Fitting an antibody to a bacterial cupin

A tyrosine sits in a loop near the end of the target chain, between a cluster of acidic residues and a proline-rich tail. It belongs to a cupin from an Acidimicrobiaceae bacterium, and the binder facing it is an antibody Fv. Nothing here is measured in a lab: the structures are predicted, and each effect is judged from the modelled interface.

The target: MKVSEKSADGPLVRRIEDSDEENWSNNDGLIVRWWTLLSKDRTPSSGLTAGIAEIPVDAVAPERGHSHDQNEIYFILEGEGTLHTKTGKKHVIKGDAIFLPGGEEHHITNTGLETLKLLYVFDTDSFDDVEYVPPCP

The starting antibody: VH: EVQLQQSGAELVKPGSSVKISCKTSGDNVDRAVINWVKQSHGKSLEWIGNIRTYNGKTRYNQKFKGKATLTVDKSSSTAYIQLNSLTSEDSAVYYCARRPPSPRPLARGTLKYWGQGTTLTVSS VL: DIVMTQSPASLSASVGDTVTITCRASEFGFIAVTWYQQKQGGSPQLLVYATSNLADAVPSRFSGSGSGTQFSLKINRLQPEDFGTYYCQHAFYVYAAFGGGTKLEIK

Predicted starting complex, target first:
Amino acid sequence: MKVSEKSADGPLVRRIEDSDEENWSNNDGLIVRWWTLLSKDRTPSSGLTAGIAEIPVDAVAPERGHSHDQNEIYFILEGEGTLHTKTGKKHVIKGDAIFLPGGEEHHITNTGLETLKLLYVFDTDSFDDVEYVPPCP
Amino acid sequence: EVQLQQSGAELVKPGSSVKISCKTSGDNVDRAVINWVKQSHGKSLEWIGNIRTYNGKTRYNQKFKGKATLTVDKSSSTAYIQLNSLTSEDSAVYYCARRPPSPRPLARGTLKYWGQGTTLTVSS
Amino acid sequence: DIVMTQSPASLSASVGDTVTITCRASEFGFIAVTWYQQKQGGSPQLLVYATSNLADAVPSRFSGSGSGTQFSLKINRLQPEDFGTYYCQHAFYVYAAFGGGTKLEIK
Repeated sequence: MKVSEKSADGPLVRRIEDSDEENWSNNDGLIVRWWTLLSKDRTPSSGLTAGIAEIPVDAVAPERGHSHDQNEIYFILEGEGTLHTKTGKKHVIKGDAIFLPGGEEHHITNTGLETLKLLYVFDTDSFDDVEYVPPCP
Repeated sequence: EVQLQQSGAELVKPGSSVKISCKTSGDNVDRAVINWVKQSHGKSLEWIGNIRTYNGKTRYNQKFKGKATLTVDKSSSTAYIQLNSLTSEDSAVYYCARRPPSPRPLARGTLKYWGQGTTLTVSS
Repeated sequence: DIVMTQSPASLSASVGDTVTITCRASEFGFIAVTWYQQKQGGSPQLLVYATSNLADAVPSRFSGSGSGTQFSLKINRLQPEDFGTYYCQHAFYVYAAFGGGTKLEIK
């Protein structure tokens, strides 16, 4: 009998090609696409969930954002955009790190001339743990 | 395979309380999210709330705060809904349901696995 | 909260017909809908998730579509087993909101 345990003895390297693309599109085109790179339900990892998101130029954005219990980081890899929170807006550019505390209403829009590309990270084992809460009316 | 087995029908008097159980098995029972849904007259569906088996964390539909209390017994993989101060308007079929393992963001509210339902009759 | 307005409330159709059921969300956002079928005496069963994805073993004569606030479920070539009640549900947020249901009856 093979005594085989999990294969988490060393670093895990993931790339976009290792993940299926997920997306949301409407009649006017692509709104957002993303790839989950690290998530305990899909990869031998824990404590952090991470992936890459892309928001095309002129993507239609929701009027209000969402919240969730987990802390989240965005890191802007390419392009520029606007971070929307309940209290205001902030311009964000390549190289910016954004900390979103749990419970913070937020969303990010592409306000630049090229695809907005960002890393997202949640402080939880799995994307399955993340429950999105709608904005208060 | 994911399964949910609910306790049997209840006939109760107004003003009393009732506790309905939902035992779950199959994939990811230790991290299951158990949702509760009320169906009045076999027609309208109302989400009551959910509970995570892992840590007991709950979320409630505001309409049901004070009416319903969700709990879980991790050792038996059994979730419960307690309904208090019962009136005839609480008469309904109550379902427990689970979402698919590892749901995509656009499907997180999707309820894939359903219990058989528990009929509650509050008789005056 | 997001309100899902479903229409029609009831619909009579013959075997072989094509029918469409609609569902409107009260506000725009990260909206995706789930469709359920409930036959008399049974629990709701998942039919379509994330607006347009068929659940396992669901025949291809079912299709879901929509964007923004307008969503629909289309059933081609109705079969006897398709009669029952259909519900839409807002599926993205933690707070599930169901439509009022559409009872599909044989004419």

Numbering runs sequentially along each chain, without an antibody numbering scheme. Binder residues are labelled heavy or light. The tyrosine, target Y132, is surrounded by the CDR-H3 and CDR-L3 loops, while basic heavy residues meet the target's acids. Each mutant is built on and compared with the template, the best design so far.

The first mutant combines heavy R52N, P103N and R108H, and predicted binding is essentially unchanged. Heavy R52 in CDR-H2 gives up salt bridges to target D129 and E131. In CDR-H3, position 103 leaves target D128, and position 108 trades hydrogen bonds to the backbone of target F127 and V130 for contact with Y132. A new hydrogen bond from heavy S102 to target R42 may partly compensate. The template stays.

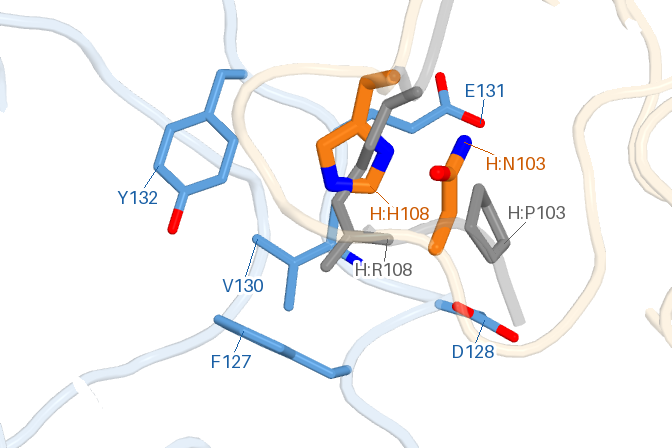
Heavy R108H and P103N near target F127, D128 and Y132, with old side chains gray, new ones orange and target residues blue. Here and below, any dashes link polar atoms that lie close in one sampled model; the text counts only contacts that most of the models share.

With heavy K57Y, heavy P105W and light Y93E, predicted affinity decreases sharply. In the template, heavy K57 pairs with target D69, heavy P105 nestles against target W34, F127 and Y132, and light Y93 lies along target Y132 to P134. The mutant cannot be placed reliably, so lost charge, added bulk and a lost ring all remain suspects.

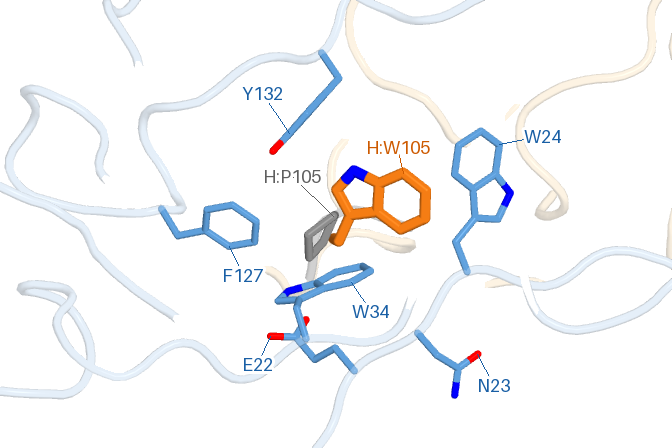
Heavy P105W near target W34, F127 and Y132.

Light V94L and Y95I, both in CDR-L3, together weaken predicted binding. Light V94 touches target E131 and V133 and bonds backbone to backbone with Y132, while light Y95 rests on target P134. The new pose is uncertain, but shape may matter here beyond hydrophobicity.

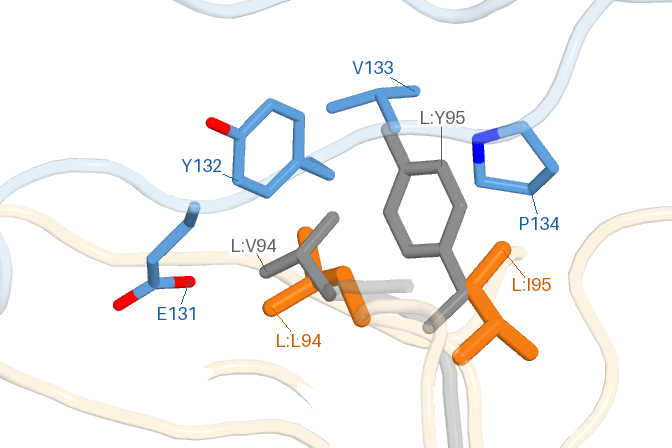
Light V94L and Y95I beside target E131 to P134.

Next come heavy R59K, heavy R99K and light V94R, and the modelled interface deteriorates badly. Heavy R59 normally bridges target D69 and E131, and heavy R99 bonds to the backbone of target D128. Lysine keeps the charge but lacks arginine's broad hydrogen-bonding head, and light position 94 swaps a compact side chain for a long, charged one. Without a trustworthy pose, the blame cannot be divided.

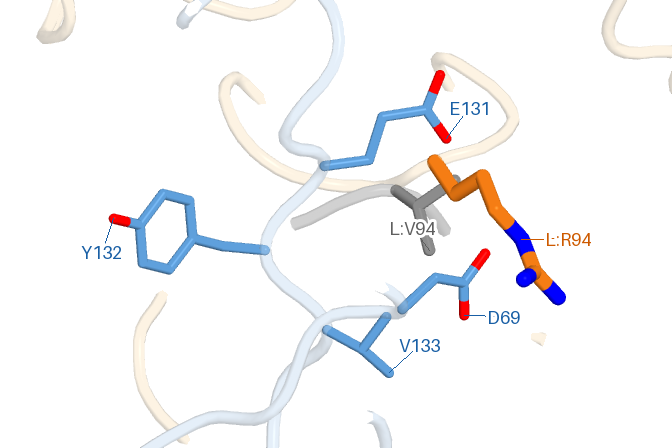
Light V94R near target E131, Y132 and V133.

Light Y93R alone is predicted to be very harmful. No dependable pose emerges, but a flexible, charged arginine is probably a poor substitute for a flat ring against target Y132, V133 and P134. The earlier glutamate mutant fits that reading.

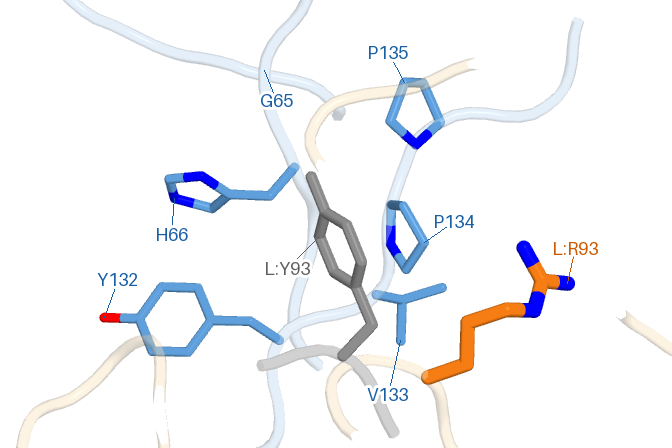
Light Y93R beside target H66 and Y132 to P135.

With heavy S102N, predicted binding is reduced. The CDR-H3 serine hydrogen-bonds to target D41, and the longer amide may not fit the same way in this template, though its placement is too uncertain to tell.

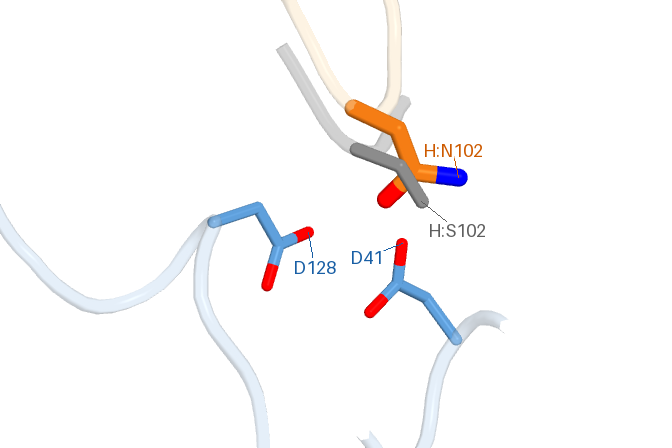
Heavy S102N near target D41 and D128.

Heavy R108G with light F30P is predicted to be roughly harmless. Glycine drops the arginine's bonds to the target backbone, and proline in CDR-L1 keeps target P62 but lets go of W24. Light A32 now reaches target W24 and heavy N50 bonds to target E131, which may offset the losses. Neither edit is kept.

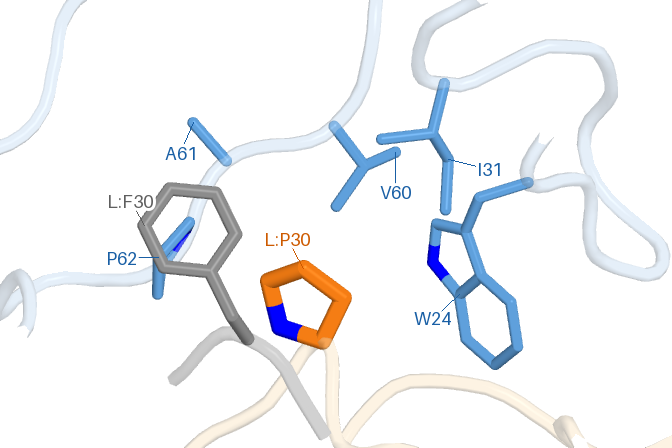
Light F30P near target W24 and P62, with the old binder laid onto the new pose.

Light F92Y increases predicted affinity. The CDR-L3 ring still sits against target Y132, and now also touches and hydrogen-bonds to target H66. The added hydroxyl seems to find a polar partner without sacrificing the aromatic contact. This mutant becomes the template.

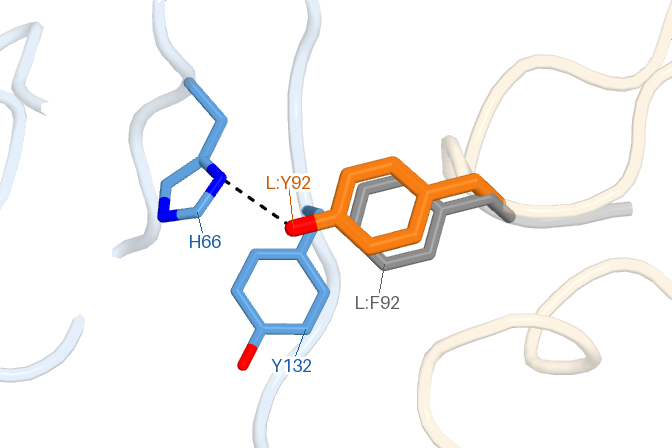
Light F92Y with target H66 and Y132.

Light G29R makes predicted binding much weaker. The CDR-L1 glycine only grazes target W24 and P62, and the mutant has no reliable pose, so the contacts do not explain the drop.

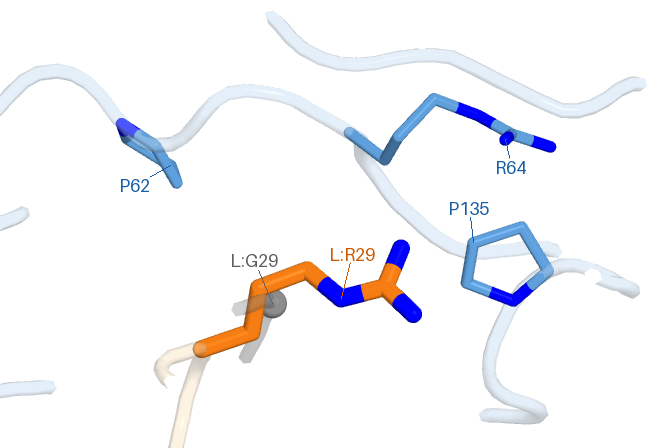
Light G29R near target P62, R64 and P135.

With heavy R108K, light F30Y and light A96T, the modelled interface improves greatly. Heavy K108 preserves the hydrogen bonds to the backbone of target F127 and V130. Light Y30 keeps the phenylalanine's contacts with target W24, P62, G65 and H107, and light position 96 has no steady partner before or after. Nearby, light Y93 gains a bond to the backbone of target G65, and light Y95 reaches target V133. The light loops may be better seated, but no single edit can take the credit. All three carry forward.

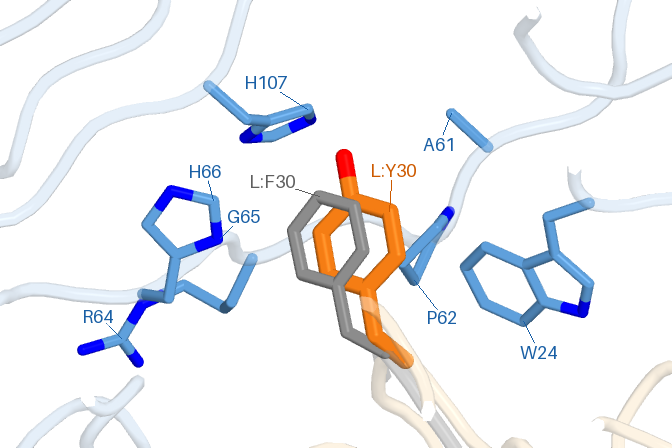
Light F30Y among target W24, P62, G65 and H107.

Light G29R returns alongside heavy Y54N, and predicted binding is improved. Light R29 reaches target P135, although it also lies near the like charge of target R64. Heavy position 54 in CDR-H2 loses its hydrogen bond to target D129, which forms a salt bridge with heavy R52. Both the template and the companion edit differ from the earlier attempt, so the arginine's effect appears to depend on context. The pair joins the template.

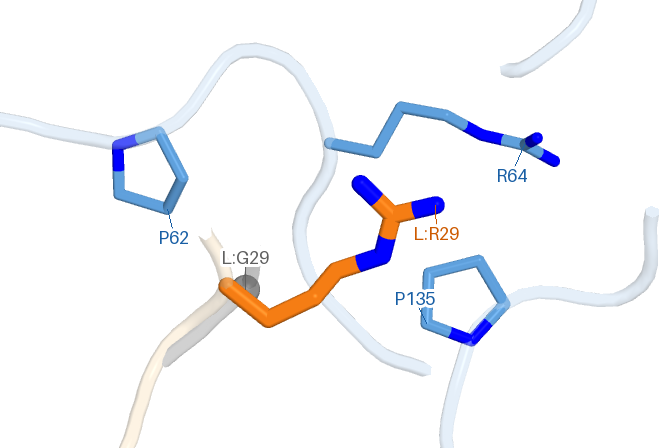
Light G29R with target P62, R64 and P135.

Heavy R31K, heavy L106W and light Y30L together lower predicted affinity. Heavy position 31 in CDR-H1 loses a salt bridge to target D129, and heavy R52 loosens its hold on the same aspartate. Light L30 cannot make the hydrogen bond to target H107 that the tyrosine has in this template. Heavy W106 meets target W24 and W34 just as leucine does, so the lost polar contacts are plausible causes.

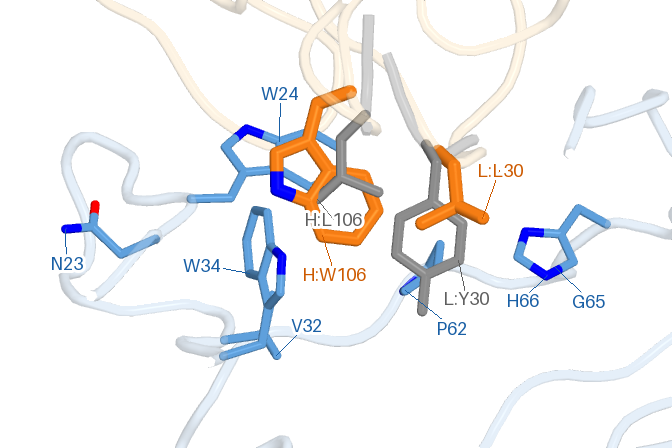
Light Y30L and heavy L106W near target W24, W34 and P62.

Heavy P103D is predicted to be helpful. The proline leans on target D128, whereas the aspartate only brushes target E22, D41 and R42. Heavy R52 gains a salt bridge to target D128 while giving up some contact with D129, and heavy R59 settles against target E131. The benefit is probably indirect, through a rearrangement around the acidic patch. The edit is kept.

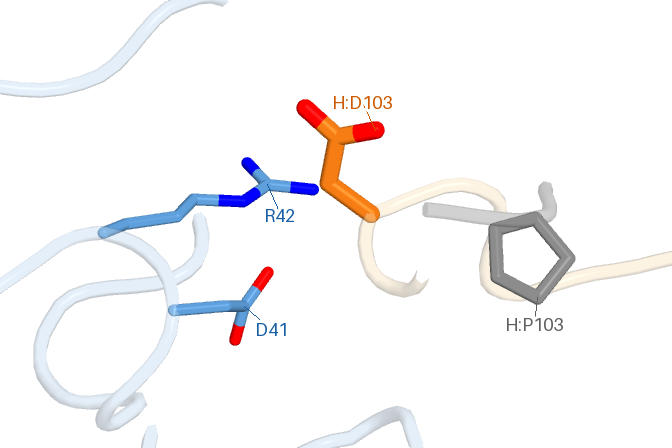
Heavy P103D near target D41 and R42, with the old binder laid onto the new pose.

With heavy R59Q, predicted binding is weaker. The CDR-H2 arginine forms salt bridges with target D69 and E131, while neutral glutamine finds no lasting partner. This suggests that the position needs a positive charge able to reach both acids.

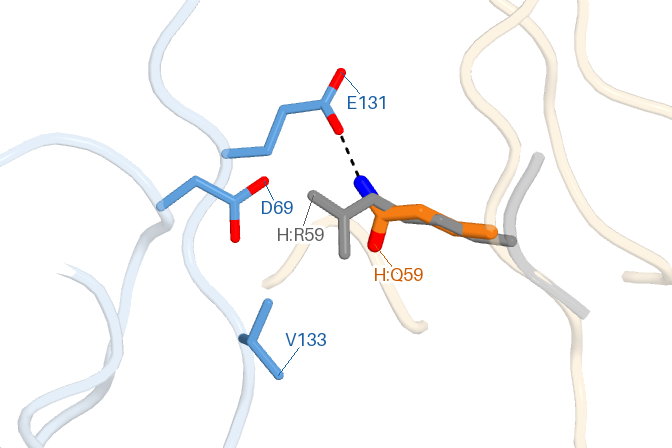
Heavy R59Q near target D69 and E131.

Heavy S102N, tried on the current template, leaves predicted binding about the same. The hydrogen bond to target D41 disappears, and asparagine only skims target D41 and D128. That bond seems dispensable in this setting, but asparagine helps in neither attempt, and serine stays.

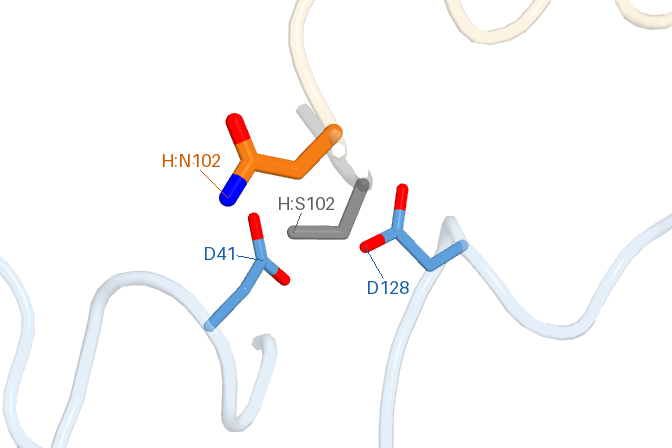
Heavy S102N with target D41 and D128.

The best design carries heavy Y54N, P103D and R108K with light G29R, F30Y, F92Y and A96T. Its modelled interface is confidently placed, and its predicted binding is much stronger than at the start.

The final antibody: VH: EVQLQQSGAELVKPGSSVKISCKTSGDNVDRAVINWVKQSHGKSLEWIGNIRTNNGKTRYNQKFKGKATLTVDKSSSTAYIQLNSLTSEDSAVYYCARRPPSDRPLAKGTLKYWGQGTTLTVSS VL: DIVMTQSPASLSASVGDTVTITCRASEFRYIAVTWYQQKQGGSPQLLVYATSNLADAVPSRFSGSGSGTQFSLKINRLQPEDFGTYYCQHAYYVYTAFGGGTKLEIK

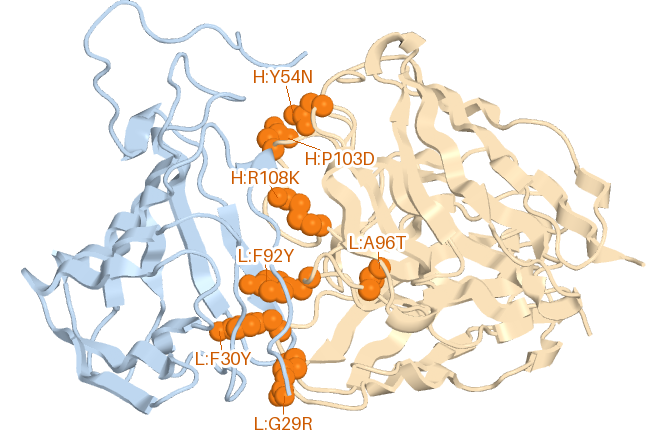
The final complex, with the target pale blue, the binder pale orange and the changed side chains as orange spheres.

The predictions favor a binder that meets the target's D69, D128, D129 and E131 with positive charge, supplied by heavy R52, K57, R59 and R99. The evidence is clearest for arginine at heavy 59. Heavy P105 and L106 cover target W24, W34 and F127, and mutants that enlarge them fare worse, though always alongside other edits. Aspartate is favored over proline at heavy 103, while heavy 108 appears tolerant.

On the light chain, the predictions favor tyrosines that combine ring contact with a hydrogen bond: Y92 to target H66, Y30 to target H107, and Y93 to the backbone of target G65. Light V94 and Y95 complete the grip along target Y132 to P134. The changes to avoid are a charge at light 93, longer side chains at light 94 (tested only in combination) and a neutral glutamine at heavy 59. Arginine at light 29 is favored only in the company of the other retained edits.